# Editing a minibinder against a Solirubrobacterales transcriptional repressor

The surface this binder covers is mostly helical. A tyrosine and an arginine stand beside a low patch of threonine and alanine, with a neighbouring helix and a strand-and-loop region at the edge. It belongs to a transcriptional repressor from Solirubrobacterales, and the sequence may be just one domain of that protein.

Target: MAHMAHEGWLEHANAVLRGAGLRASAGRSAVVELLGRQSCLLTAQEIADRLRETHSAGSTATVYRALETLHELGLVRRFDSGEGVARYEPVDPSGDHHHHVVMEDSGDVVPFEDPELERAIEGLGERLGLVVTSHDIILRARPALDSG

Starting minibinder, 73 residues: GVRMKKFDIDGTDVYLIFDRDAHGRPQVFADADTPNPPDPEFIRRLKDEALRLMEAGVSDDDIERVIEELIRR

This is the structural model for those sequences.
């Protein structure tokens, strides 16, 4: 399973926040740092829980306000992992296209890229006489080694 | 999903945040722009009522309307 670290995103996010005239706050900085290090997409509550474990942020509401600011600035997007559950994903400034696996056993959401899949989708568009302008793929899966 | 709505209570901005946990269960959080908000028990009651309405399936617009009415009282 692919690990997606977002080191470049941290620099980008900090630059965007400075350009918007937003001064650093401990709560927002903690959220930004966590998002830049995580490979799984987290809910706001999971973010708040992780930050409490490290003593890095204030209330859960502080996390939500930080996430709303990041969302308004285009730095994160909300991913619906099912039944209205929102998870947060850093938005890469390069616009890298990727897809998601929802792990049925844990509920974790893991992003992935597959150039062969992208080529197959493009080829399908050509066969249908279409230019595919967007697509979103969600896999629901469990580990192959867990036979039961 | 996530919704954040600002209300004015005695000159203080109070945010109610509507979300769902990882299991899809409704959640509501309240926060104020001050560490010492006026009438913290009233704010807690607003949060609890919003959660009750959300659990009952009341629409977002109707929940906001009810909360605004409670604040006016």
């Amino acid at each position: 399973m692919a690990h997606m670290a977002h080191e470049g995103w941290l620099e980008h996010a900090n630059a965007v926040l400075r350009g918007a005239g937003l001064r650093a706050s401990a709560g927002r900085s903690a959220v930004v740092e966590l998002l830049g290090r995580q490979s799984c997409l987290l809910t706001a509550q999971e973010i708040a829980d992780r930050l409490r474990e490290t003593h890095s942020a204030g209330s859960t509401a502080t996390v939500y306000r930080a996430l709303e600011t990041l969302h308004e600035l285009g730095l994160v997007r909300r991913f619906d992992s099912g039944e209205g559950v929102a998870r947060y994903e850093p938005v890469d400034p390069s616009g890298d296209h990727h897809h998601h696996v929802v792990m049925e056993d844990s509920g974790d959401v893991v992003p992935f890229e597959d150039p062969e899949l992208e080529r197959a989708i493009e080829g399908l568009g050509e066969r249908l006489g279409l230019v595919v302008t967007s697509h979103d793929i969600i896999l629901r899966a469990r580990p192959a080694l867990d036979s039961g | 999903g996530v919704r954040m709505k600002k209300f004015d209570i005695d000159g203080t901005d109070v945010y109610l945040i509507f979300d769902r946990d990882a299991h899809g269960r409704p959640q509501v959080f309240a926060d104020a722009d001050t560490p010492n908000p006026p009438d913290p028990e009233f704010i807690r009651r607003l949060k609890d009522e919003a959660l009750r309405l959300m659990e009952a399936g009341v629409s977002d617009d109707d929940i906001e309307r009810v909360i605004e009415e409670l604040i006016r009282r």

The binder lays its β-sheet across target Thr60, Ala61, Tyr64 and Arg65. Each step edits the best design so far, called the parent, and is compared with it. All structures and outcomes are computed rather than measured, and changes in binding reflect how a structure-predicting model rates each variant's interface.

## Step 1: Ile17Trp

Binder Ile17, on the second strand, packs against target Ala61 and Tyr64. What happens with a much larger aromatic side chain here?

Prediction: The modelled interface deteriorates sharply, and no reliable pose emerges. Tryptophan may be too bulky for these surroundings, where binder Phe29 also leans on Tyr64. The parent stays.

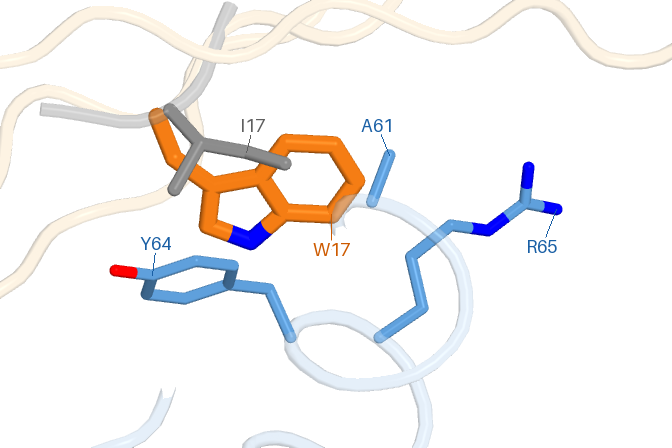
Ile17Trp beside target Ala61, Tyr64 and Arg65, with the old side chain gray, the new one orange and target residues blue. Throughout, dashed lines are the polar contacts of just the one model drawn; the text follows the consensus of the predictions, so the two can differ.

## Step 2: Arg20Phe and Ala32Val

Binder Arg20 rests on target Gly84 and makes a backbone hydrogen bond to Gln45, while binder Ala32 grazes target Arg65. How do two more hydrophobic residues fare?

Prediction: The modelled interface deteriorates, leaving the binder's placement uncertain. Phenylalanine may suit the exposed loop less than flexible arginine does, but the edits cannot be judged separately. Neither is kept.

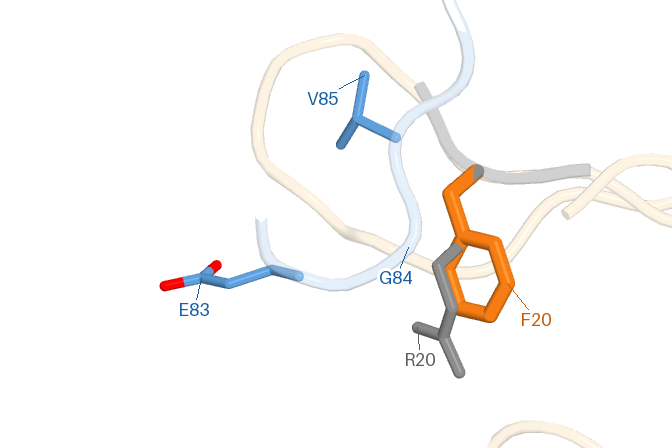
Arg20Phe near target Glu83, Gly84 and Val85.

## Step 3: Asp21Thr

Binder Asp21, on the second strand, only brushes target Gln45 and Val85. Does a neutral, branched side chain make a difference?

Prediction: It brings a large deterioration in the modelled interface, with no dependable pose. Such faint contacts do not explain the loss, though aspartate might help shape the binder's adjoining turn. Asp21 stays.

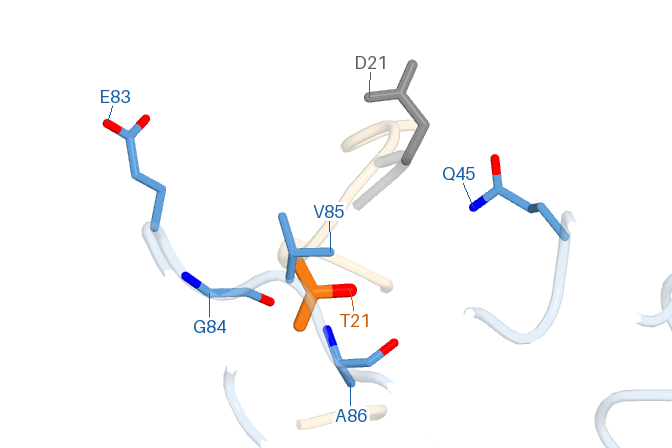
Asp21Thr near target Gln45, Gly84 and Val85.

## Step 4: Phe29Ile

Binder Phe29, on the third strand, lies against target Gln45, Thr60 and Tyr64. What comes of trading its ring for a smaller aliphatic group?

Prediction: The modelled interface improves. Ile29 keeps Thr60 and Tyr64, gives up Gln45 and gains Ala61. Elsewhere, binder Met4 lets go of target Tyr64 and Arg65, and binder Tyr15 of Arg65. A compact, β-branched residue probably fits the low patch better while favoring the strand. This variant becomes the parent.

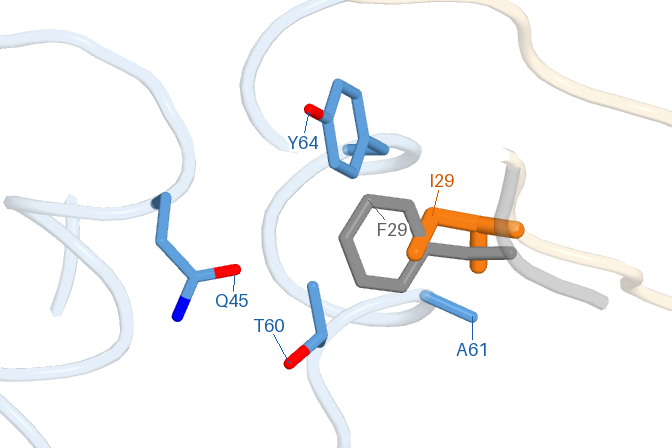
Phe29Ile among target Gln45, Thr60, Ala61 and Tyr64.

## Step 5: Asp21Pro and Ile29Leu

Binder Asp21 skims target Val85, and binder Ile29 sits on Thr60, Ala61 and Tyr64. What do a proline and an isomer of isoleucine do?

Prediction: The modelled interface deteriorates severely, and the binder has no clear placement. Proline removes a backbone hydrogen-bond donor, and leucine moves the branch point outward. Either could be responsible, and both are dropped.

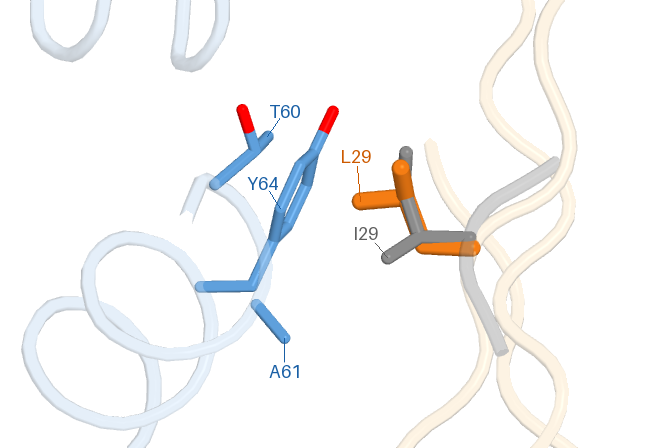
Ile29Leu facing target Thr60, Ala61 and Tyr64.

## Step 6: Asp19Glu and Arg20Lys

Binder Asp19 both hydrogen-bonds to and packs against target Tyr64, while binder Arg20 lies on Gly84. How does the design respond to two swaps that preserve charge?

Prediction: A steep deterioration of the modelled interface follows, without a trustworthy pose. Glutamate's extra carbon may carry the carboxylate past the tyrosine hydroxyl, although lysine could share the blame. The parent is unchanged.

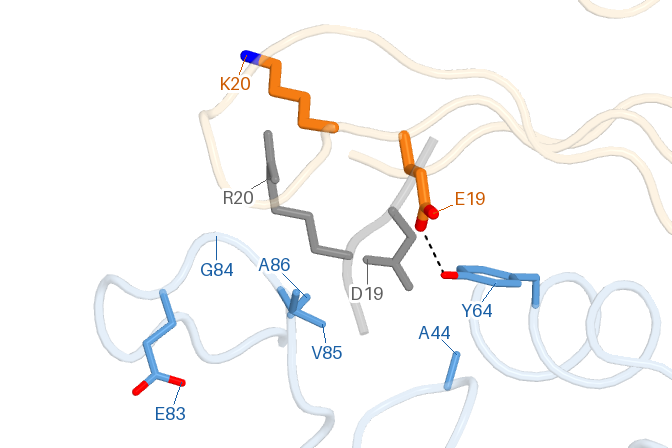
Asp19Glu and Arg20Lys near target Tyr64, Gly84 and Val85.

## Step 7: Asp19Glu and Asp21Glu

Binder Asp19 holds target Tyr64, and binder Asp21 lightly meets Val85. What if both acids grow longer?

Prediction: The modelled interface deteriorates heavily, and no convincing pose is found. Glu19 is shared with the previous step, which suggests that reach matters as well as charge, but it is not tested alone. Both aspartates remain.

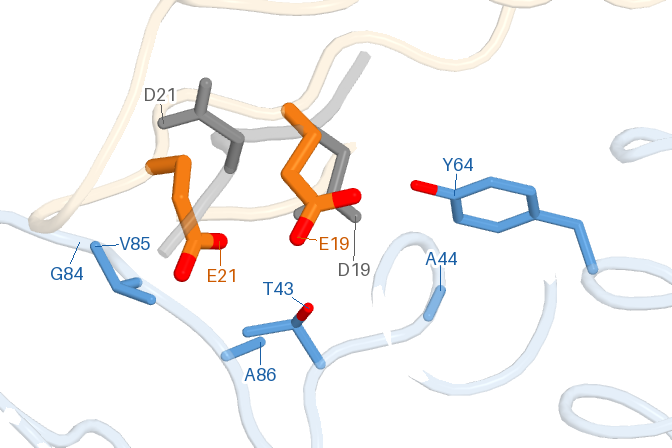
Asp19Glu and Asp21Glu near target Ala44, Tyr64 and Val85.

## Step 8: Asp19Val and Gln27Tyr

Binder Asp19 hydrogen-bonds to target Tyr64, and binder Gln27, on the third strand, grazes Gln45 and Tyr64. How do a small hydrophobe and an aromatic ring compare?

Prediction: There is a large deterioration in the modelled interface, and the pose is unresolved. Valine's side chain cannot hydrogen-bond, and the added ring may crowd the site. The pair is discarded.

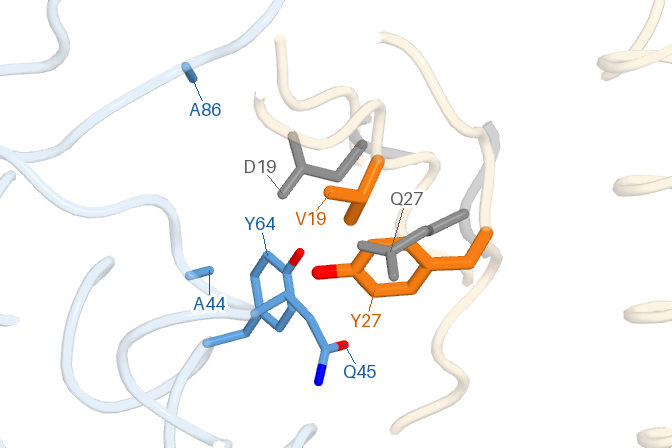
Asp19Val and Gln27Tyr beside target Gln45 and Tyr64.

## Step 9: Ile17Leu and Asp31Ser

Binder Ile17 packs on target Tyr64. Binder Asp31 lies against Ala61 and Arg65, forming a salt bridge with the arginine. What follows from leucine and serine in their places?

Prediction: The modelled interface deteriorates greatly, with no settled pose. Neutral serine cannot keep the salt bridge, a plausible cause, though leucine may also pack differently. The parent stands.

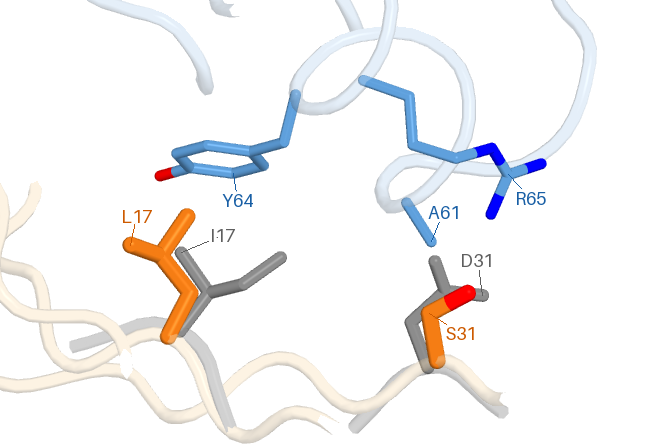
Ile17Leu and Asp31Ser opposite target Ala61, Tyr64 and Arg65.

## Step 10: Ile17Trp and Ser59Pro

Binder Ile17 rests on target Tyr64, whereas binder Ser59, in a loop, has no steady contact with the target. What do tryptophan and proline do in this parent?

Prediction: The modelled interface improves. Trp17 packs against Tyr64 and Arg65 and hydrogen-bonds to target Glu68, while Pro59 makes no steady contact. Binder Tyr15 regains Arg65, binder Asp33 forms a salt bridge with it, and binder Val2 leaves Tyr64.

An indole offers a broad face for packing and an NH for an acid to accept. The contrast with step 1 may mean that the smaller Ile29 makes room for it, or that proline helps by stiffening its loop. No variant separates these possibilities. Both edits are carried forward.

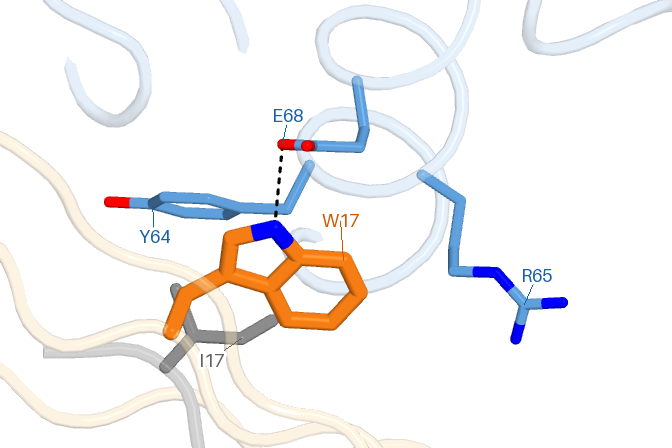
Ile17Trp alongside target Tyr64, Arg65 and Glu68.

## Step 11: Asp21Asn

Binder Asp21 still just brushes target Val85. What is the effect of removing its charge while keeping its shape?

Prediction: The modelled interface deteriorates sharply, and the binder cannot be placed reliably. The contacts offer no explanation for this parent's sensitivity. The edit is set aside.

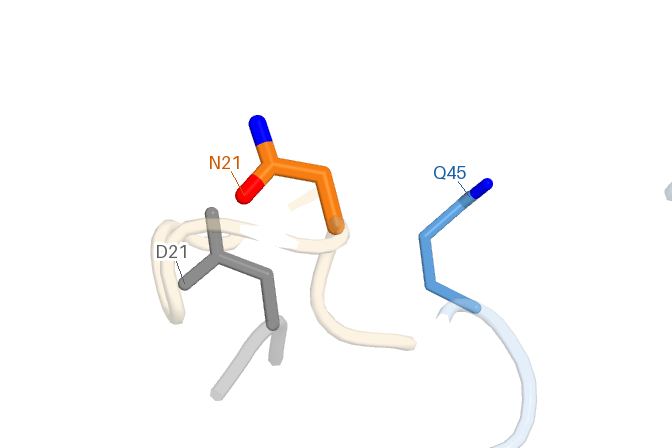
Asp21Asn near target Gln45.

## Step 12: Asp19Ala and Gln27Leu

Binder Asp19 packs and hydrogen-bonds with target Tyr64, and binder Gln27 skims Gln45 and Tyr64. What happens when both turn aliphatic?

Prediction: A major deterioration of the modelled interface leaves no credible pose. Alanine gives up the side-chain hydrogen bond, which may matter, but leucine's part is unknown. Neither edit survives.

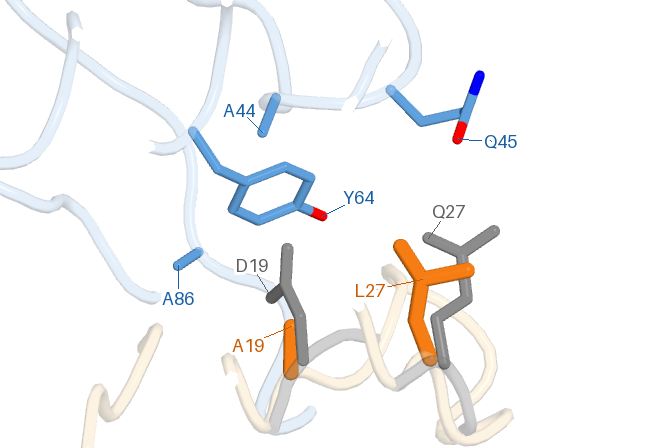
Asp19Ala and Gln27Leu beside target Gln45 and Tyr64.

## Step 13: Met4Arg

Binder Met4, on the first strand, now packs against target Glu68. How does a positive charge fare beside that acid?

Prediction: The modelled interface deteriorates severely, with the pose in doubt. Arginine might be repelled by nearby target Arg65 or disturb the hydrogen bond between binder Trp17 and Glu68. Met4 stays.

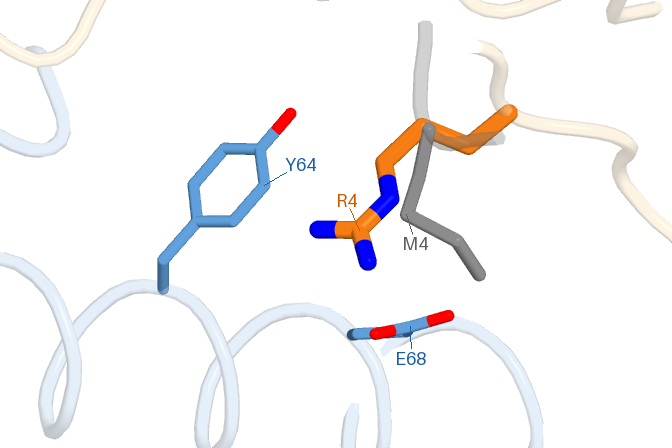
Met4Arg near target Tyr64 and Glu68.

## Step 14: Gln27Val

Binder Gln27 makes only glancing contact with target Gln45 and Tyr64. What does a short, branched side chain change?

Prediction: The edit improves the modelled interface. Val27 packs against Gln45, plausibly because it favors the strand and presents a compact nonpolar surface to the glutamine's methylene groups. This is the new parent.

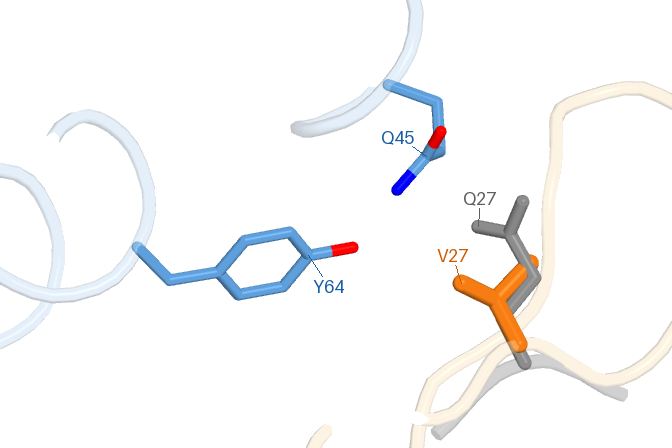
Gln27Val beside target Gln45 and Tyr64.

## Step 15: Ala22Gln

Binder Ala22, in a loop, grazes target Thr43, Glu46, Val85 and Arg87. Does a longer polar residue alter things?

Prediction: The modelled interface is essentially unchanged. Gln22 packs on Glu46, and binder Asp21 settles against target Gln45. These peripheral contacts may be too exposed to add much. The parent keeps Ala22.

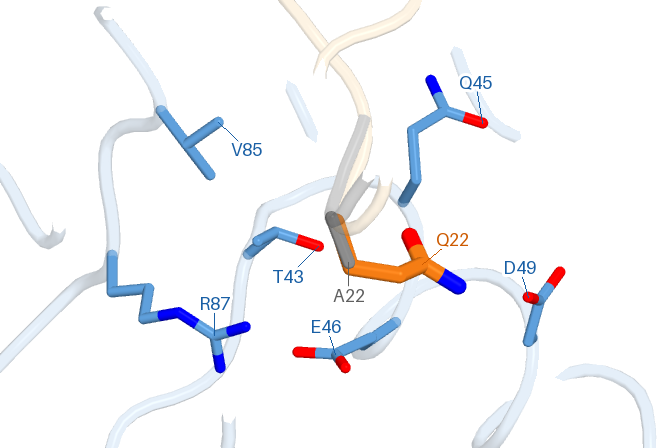
Ala22Gln among target Thr43, Glu46, Val85 and Arg87.

## Step 16: Asp21Asn

Binder Asp21 lightly touches target Gln45 and Val85. How does asparagine fare with Val27 in the parent?

Prediction: The modelled interface holds about level. Asn21 packs against Gln45. Only Val27 distinguishes this parent from that of step 11, so it may steady this edge enough to tolerate the swap. The edit is not adopted.

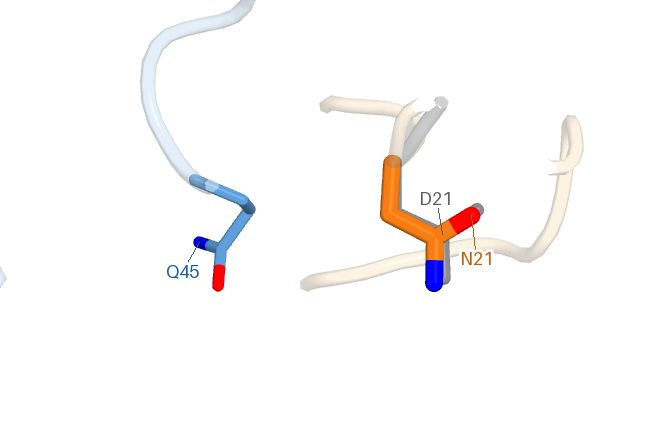
Asp21Asn next to target Gln45.

## The resulting design

The best design comes from step 14 and carries Ile17Trp, Gln27Val, Phe29Ile and Ser59Pro. Its modelled interface is greatly improved over the start and is predicted with confidence.

Final sequence: GVRMKKFDIDGTDVYLWFDRDAHGRPVVIADADTPNPPDPEFIRRLKDEALRLMEAGVPDDDIERVIEELIRR

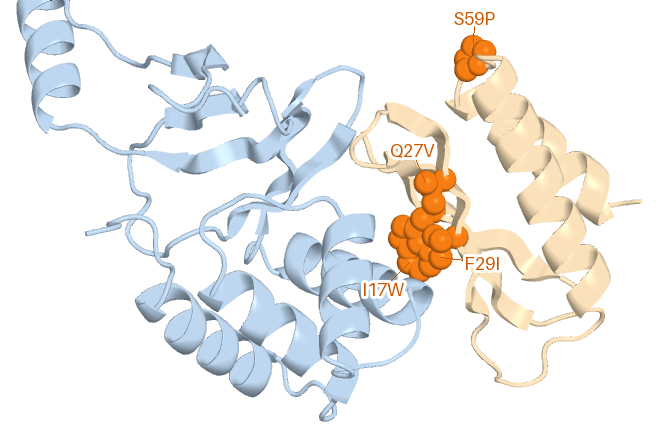
The whole final complex, with the target pale blue, the binder pale orange and side chains that differ from the start as orange spheres.

## What this target wants

The predictions favor a sheet centred on target Tyr64 and Arg65. Compact, β-branched hydrophobes suit the third strand, with binder Ile29 over Thr60, Ala61 and Tyr64, and binder Val27 against Gln45. Binder Trp17 spans target Tyr64, Arg65 and Glu68, but is favored only in the company of Ile29 and Pro59.

Around this core, they favor keeping short acids: binder Asp19 to hydrogen-bond with Tyr64, and binder Asp31 and Asp33 to pair with Arg65. Every variant replacing Asp19 or Asp31 fares much worse, though each carries a second edit, and Asp33 is never varied. At the rim, binder Val2, Met4, Tyr15 and Arg20 pack on target Arg78, Glu68, Arg65 and Gly84, respectively.

The predictions argue against arginine at binder position 4, tryptophan at 17 in the otherwise unedited start, and casual changes to Asp21, where asparagine is tolerated only alongside Val27. Extra contact at position 22 brings no predicted gain.